Designing a nanobody against a DnaB-like helicase N-terminal domain

How do we cover a surface that alternates between greasy and polar? Our target is a DnaB-like helicase N-terminal domain-containing protein from Gammaproteobacteria. Its site sets alanines, leucine and tyrosine among charged and hydrogen-bonding groups, so a binder must bury carbon without stranding polar atoms. All structures and outcomes here are computed by a structure prediction model, and real binding may differ.

Here is the target: MSASPLESMPNSLSAEQAVLGGLMLDNCRWDEVADRIVADDFYTSAHREIFSEMERLLSHGKPIDLITLAEALEQNGKLERAGGFAYLAEMSKNTPSAANICAYADIVRERAVVREMISVANEIAEAGYAQDGRGSNELLDMAC

And here is the starting nanobody: EVQLVESGGGLVQAGGSLRLSCVASGITLSDVLSAWYRQPPGNERDWVATIIGDLIVYADSVKGRFTVSRDNAKNTLYLQMNSLEPEDTATYYCWDFDNEIWGQGTLVTVSS

Predicted starting complex, target first:
């Protein structure tokens, strides 16, 4: 059996669910969440699709709830990719409040930043092995 | 590379039980959104159940009869199917939403 997958990256799916469920519960927290994270900060593609649709609706002044979010995803052909209506409903049901939503958003952001750092470190290592004519300054720029 | 391999299908009489397995490599199942689907002969694929982390959701048609579980040490997703009916006859597939990868499927035939 594998001791650990080499492709496992830092994440917190529970924090992601709490952010998304919290936004469905309290749309007014949108500005605080949007200041902290973007869709690409979510680890799973389903959560990225959900957040992107929330962003689209809320930026146009359209309030969201489980029903309107699911309908919007369906109209864009993305409901199944977002986990389906049953998943959205269960995620919403299991989110009791939005009180700590900013703390959860910070966790989502932190995990995304660490994933980005790991990805850049791998690119630097690969570039160093390839010796493709890049100077040390170019490699250091990749690290930033 | 990501691979999903289903097994455990077979012929069973109505009322019986089967346990399907989906062994994953190249991903950590506890970190992703994955699902069981089934395709009855001559029909489109139907959603059966979805799991992400510890959250599991079932289609109404299987709720109470089917149970999804995951063994993280073996990186394996299971579908325990009880009280099988002929309508459960289908090829069962494991699906990973993040990599958009299907397994090859395992056939379950439920005879009356």
């Amino acid at each position: 059996m594998s001791a650990s997958p080499l492709e496992s990256m830092p994440n917190s799916l529970s924090a992601e669910q709490a952010v998304l469920g919290g936004l469905m519960l309290d749309n007014c927290r949108w500005d605080e969440v949007a200041d902290r994270i973007v869709a690409d900060d979510f680890y799973t593609s389903a959560h990225r699709e959900i957040f992107s649709e929330m962003e689209r609706l809320l930026s146009h002044g359209k309030p969201i709830d489980l029903i309107t979010l699911a309908e919007a995803l369906e109209q864009n052909g993305k409901l199944e990719r977002a986990g389906g209506f049953a998943y959205l409903a269960e995620m919403s049901k299991n989110t009791p409040s939005a009180a700590n939503i900013c703390a959860y958003a910070d966790i989502v952001r932190e995990r995304a930043v660490v994933r980005e750092m790991i990805s850049v470190a791998n690119e630097i290592a690969e570039a160093g092995y390839a010796q493709d004519g890049r100077g040390s300054n170019e490699l250091l720029d990749m690290a930033c | 590379e990501v691979q999903l391999v289903e097994s455990g299908g077979g012929l069973v009489q109505a009322g019986g039980s089967l346990r399907l397995s989906c062994v994953a490599s190249g991903i950590t199942l506890s970190d992703v959104l994955s699902a069981w689907y089934r395709q009855p002969p001559g029909n489109e694929r139907d959603w059966v159940a979805t799991i992400i982390g510890d959250l599991i959701v079932y289609a109404d048609s299987v709720k109470g009869r089917f149970t999804v579980s995951r063994d993280n040490a073996k990186n394996t997703l299971y579908l325990q199917m009880n009280s099988l009916e002929p309508e459960d006859t289908a090829t069962y597939y494991c699906w990973d939403f993040d990599n958009e990868i299907w397994g090859q499927g395992t056939l379950v035939t439920v005879s009356s």

We number each chain sequentially, without an antibody numbering scheme. A script chooses the replacements, and each mutant is built on and compared with the reference, the best design so far.

1. V57F is far less likely to bind, by the model. The binder's V57, in CDR2, rests against the target's A86 and E90, but with phenylalanine the model finds no convincing placement for the nanobody. The ring may be too bulky to lie against this helix.

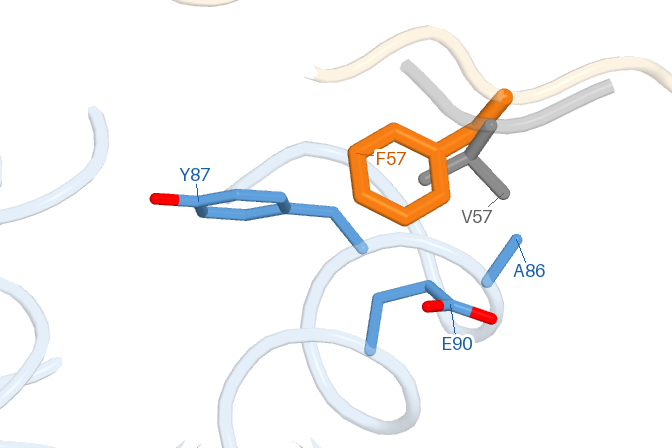
V57F beside target A86, Y87 and E90, with the old side chain in gray, the new one in orange and target residues in blue. Each close-up shows one of several predicted models, with close polar atoms joined by dashes; a bond that most other predictions lack is treated as absent in the text.

2. L33M comes out far ahead in the prediction. In CDR1, leucine only grazes target T44, A46 and G83, whereas methionine packs against A46, G83 and Y87. Its longer, unbranched chain probably reaches into the space that the small alanine and glycine leave open. This mutant becomes the reference.

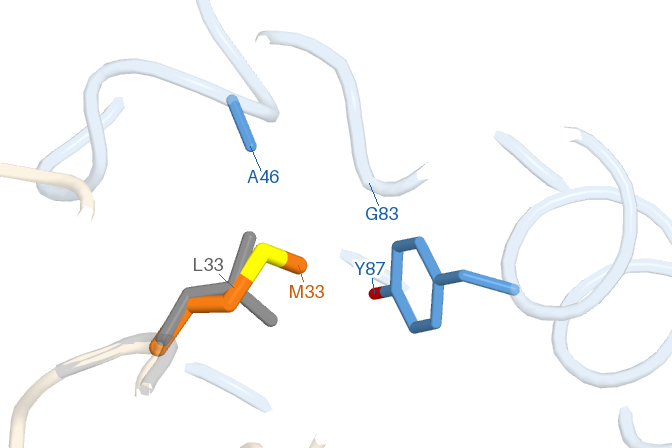
L33M with target A46, G83 and Y87.

3. D31G is a poorer predicted binder. The CDR1 aspartate hydrogen-bonds to target N11, while glycine merely brushes S8, L13, Y43 and T44. Binder T28 gains packing on target L6, E7 and S8, but binder Y37 loses its packing on E80. The likely cost is a lost polar anchor, perhaps with a floppier loop. We keep D31.

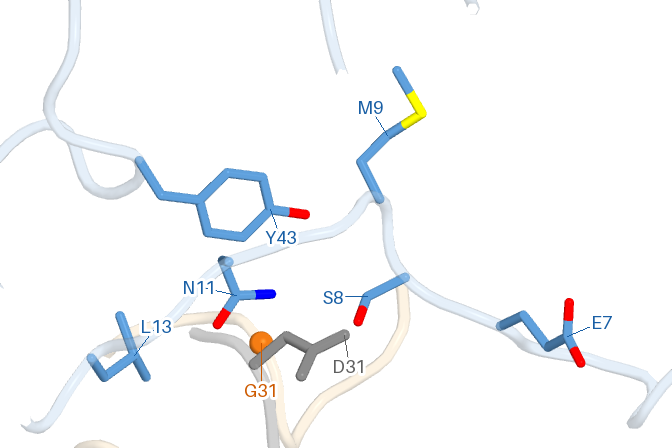
D31G with target E7, S8, M9, N11, L13 and Y43.

4. L55S leaves the prediction about level. This CDR2 leucine lies against target Y87 and E90, and serine gives up that packing for a hydrogen bond to target Q17. The two seem to be worth about the same, and the reference stands.

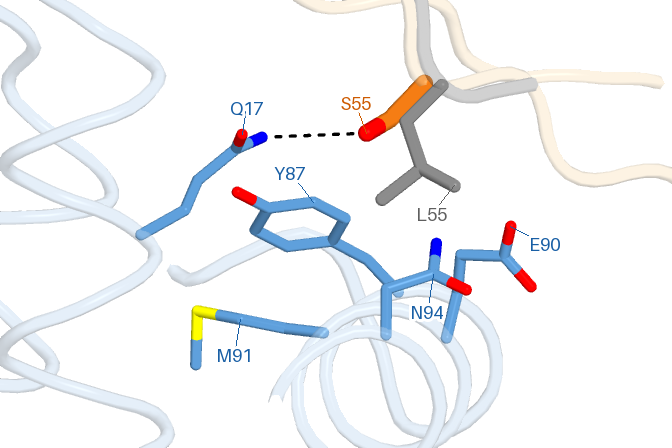
L55S with target Q17, Y87, E90, M91 and N94.

5. L55Y is predicted to bind more weakly. Yet tyrosine touches more of the target, adding Q17, M91 and N94 to Y87 and E90. Meanwhile binder I52 shifts from target L13 to T44 and H47, and binder Y37 stops packing on E80. The ring may be nudging the whole interface, so broader contact need not mean a better fit.

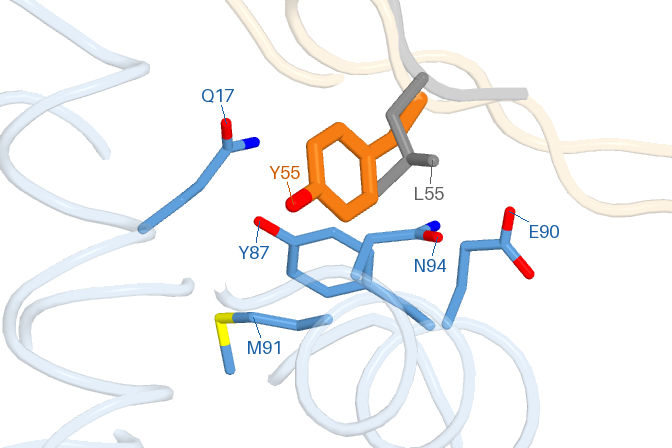
L55Y with target Q17, Y87, E90, M91 and N94.

6. With F97L, the design falls far behind in the prediction. In CDR3, phenylalanine packs against target R81 while its backbone hydrogen-bonds to target S45. Leucine contacts A46 and R81, but that hydrogen bond is gone, as is the packing of binder Y37 on E80. Leucine plausibly seats the loop differently, at the expense of its hold on S45.

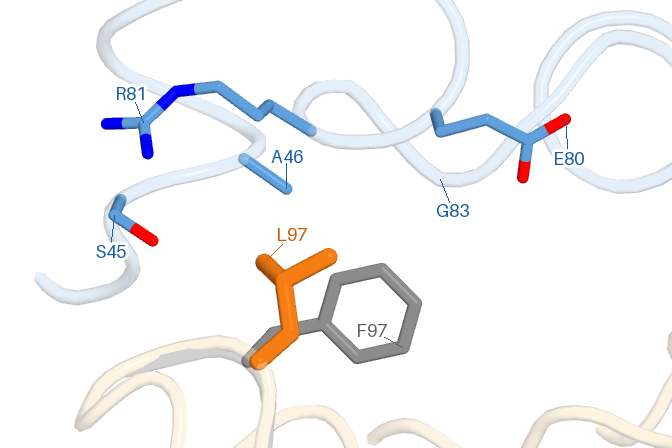
F97L with target S45, A46, E80, R81 and G83.

7. For D98S, the model rates binding as much less likely. This CDR3 aspartate sits against target T44 and hydrogen-bonds to both the side chain and the backbone of S45. With serine, no reliable complex emerges. A short, neutral hydroxyl presumably cannot stand in for the carboxylate.

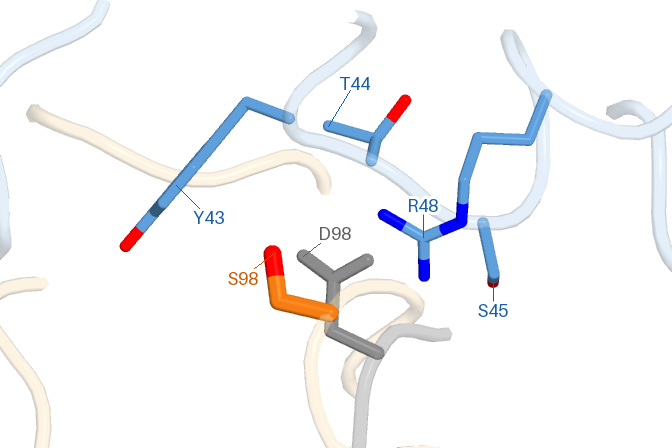
D98S with target Y43, T44, S45 and R48.

8. L55T is a better predicted binder. Threonine keeps leucine's packing on target Y87 and E90 and adds the hydrogen bond to Q17 that we saw with serine. Carrying both a methyl and a hydroxyl, it appears to satisfy both sides of this mixed patch without tyrosine's bulk. Our reference is now L33M/L55T.

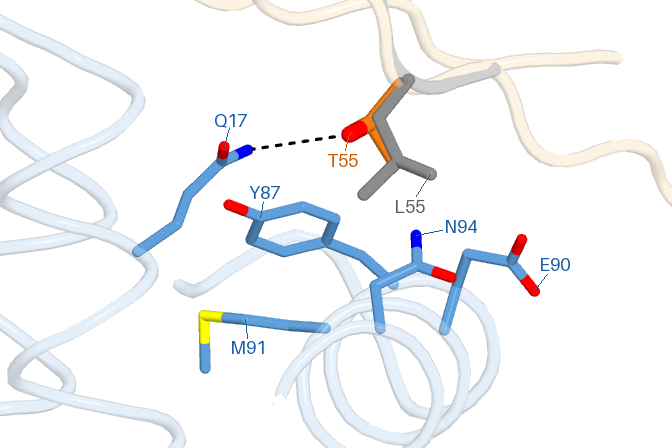
L55T with target Q17, Y87, E90, M91 and N94.

9. D98Y comes out far behind in the prediction. Aspartate's contacts with target T44 and S45 give way to a complex that the model cannot place with confidence. Since a smaller and a larger hydroxyl-bearing residue both fare badly, the carboxylate's shape or charge probably matters.

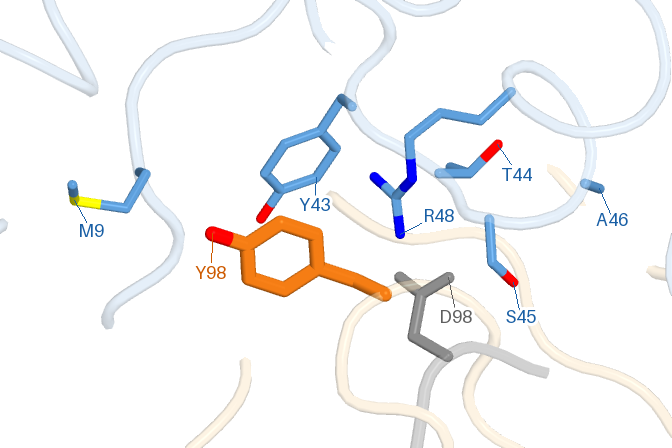
D98Y with target M9, Y43, T44, S45, A46 and R48.

10. G53E makes no clear difference to predicted binding. The CDR2 glycine hardly reaches target L13, and glutamate packs against it. A charged side chain may gain little from leaning on a leucine, and we stay with glycine.

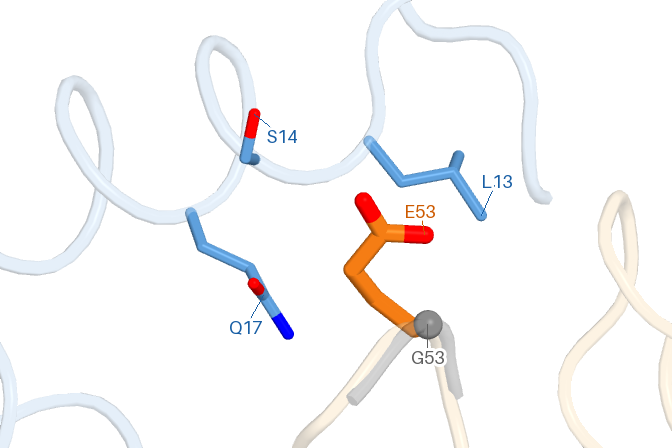
G53E with target L13, S14 and Q17.

11. V57R is a much poorer predicted binder. Valine in the reference nestles against target A86, Y87 and E90. We might expect arginine to pair with E90, but the model settles on no trustworthy arrangement. Together with phenylalanine, this suggests that space here is tight.

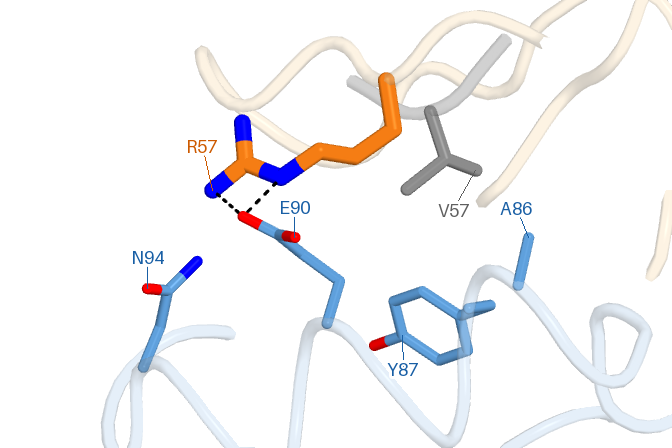
V57R with target A86, Y87, E90 and N94.

12. F97N is more likely to bind, by the model. Asparagine preserves the binder's backbone hydrogen bond to target S45 and the packing on R81, and adds a hydrogen bond to R81's backbone. Elsewhere, binder T28 gains a bond to the backbone of target L6, and binder E100 packs against R81. Although similar to leucine in size, the amide apparently offers the polar partner that this spot can use. The reference becomes L33M/L55T/F97N.

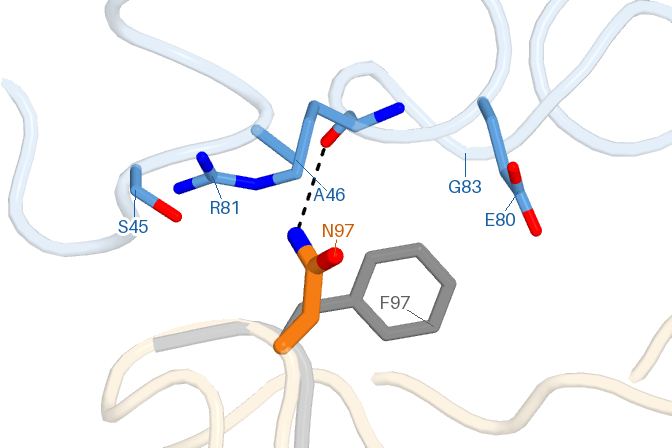
F97N with target S45, A46, E80, R81 and G83.

13. N97S is predicted to bind more weakly. Asparagine's hydrogen bonds to target S45 and R81 disappear, and serine only skims those residues. Binder M33 also loses contact with target Y87, and binder D98 with T44. Polarity alone seems insufficient, since serine is probably too short. N97 stays.

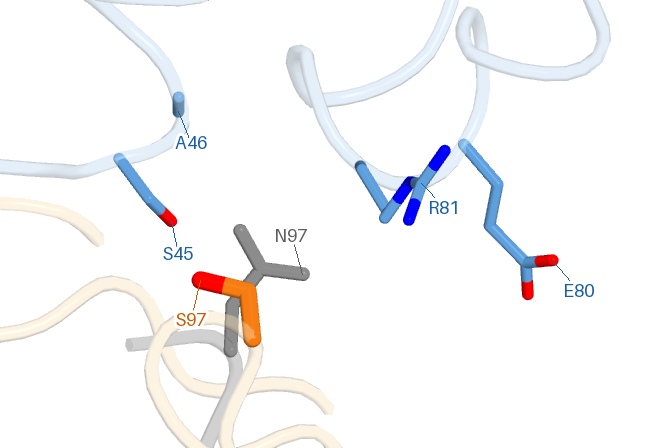
N97S with target S45, A46, E80 and R81.

14. G26R comes out roughly even in the prediction. At this CDR1 position, glycine and arginine alike scarcely meet target L6. A hydrogen bond appears between the backbone of binder N97 and target R81, with no evident benefit. Position 26 probably lies too near the rim to matter much, and the reference is unchanged.

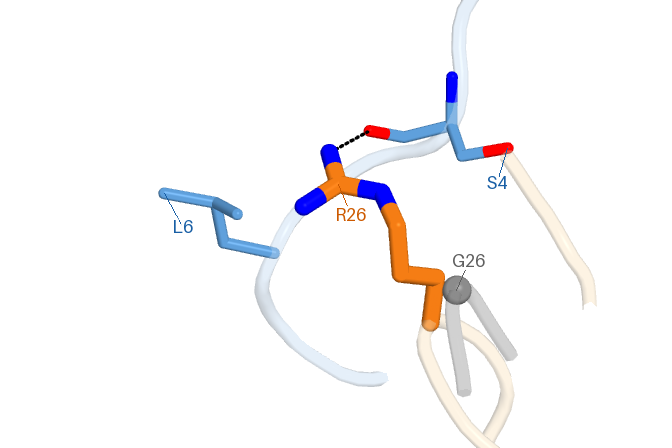
G26R with target S4 and L6.

15. T28W is neither a better nor a poorer predicted binder. Like threonine, tryptophan in this CDR1 position hydrogen-bonds to the backbone of target L6, and it also packs on S8. A large ring may earn little against a small polar loop residue. We keep T28.

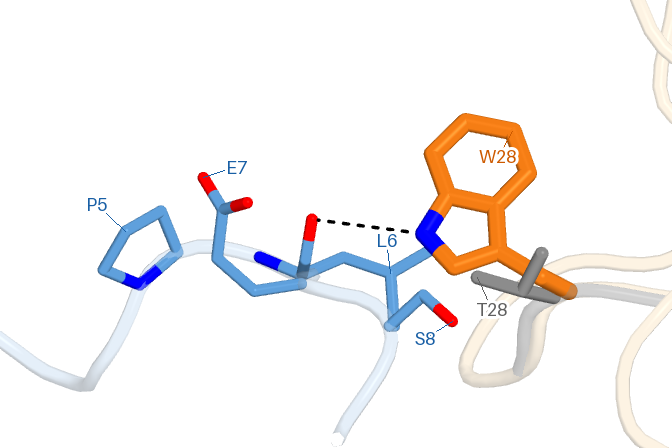
T28W with target P5, L6, E7 and S8.

The best design overall is L33M/L55T/F97N, a far better predicted binder than the start, with a confidently modelled interface.

Its sequence is: EVQLVESGGGLVQAGGSLRLSCVASGITLSDVMSAWYRQPPGNERDWVATIIGDTIVYADSVKGRFTVSRDNAKNTLYLQMNSLEPEDTATYYCWDNDNEIWGQGTLVTVSS

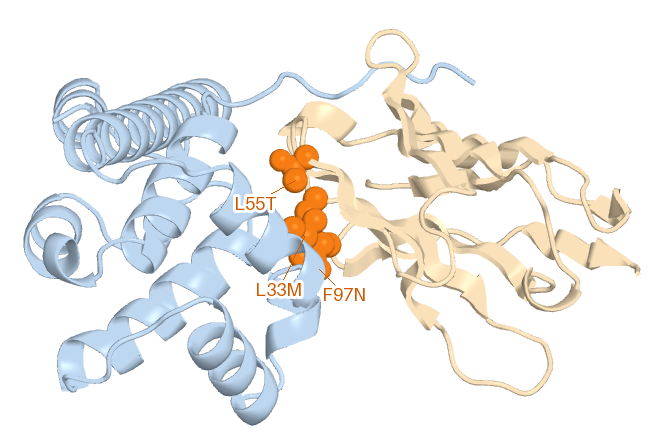
The whole final complex, with the target in pale blue, the binder in pale orange and side chains that differ from the start as orange spheres.

So what does this target want? On its helical face, the predictions favor fitted packing: methionine at binder position 33 against target A46, G83 and Y87, a compact valine at 57 against A86, Y87 and E90, and threonine at 55, which packs while bonding to Q17. Around the polar loops, they favor aspartate at 31 for target S8 and N11, asparagine at 97 for S45 and R81, and aspartate at 98 for T44 and S45. Binder Y37, W47, I52 and E100 also contact the target, E100 through a salt bridge to R81, but their importance is untested.

The predictions argue against bulk at binder positions 55 and 57, leucine or serine at 97, and giving up either aspartate. The larger side chains tried at 26, 28 and 53 bring no clear gain. What the model rewards here is a side chain of the right length, with polar atoms where the target offers partners.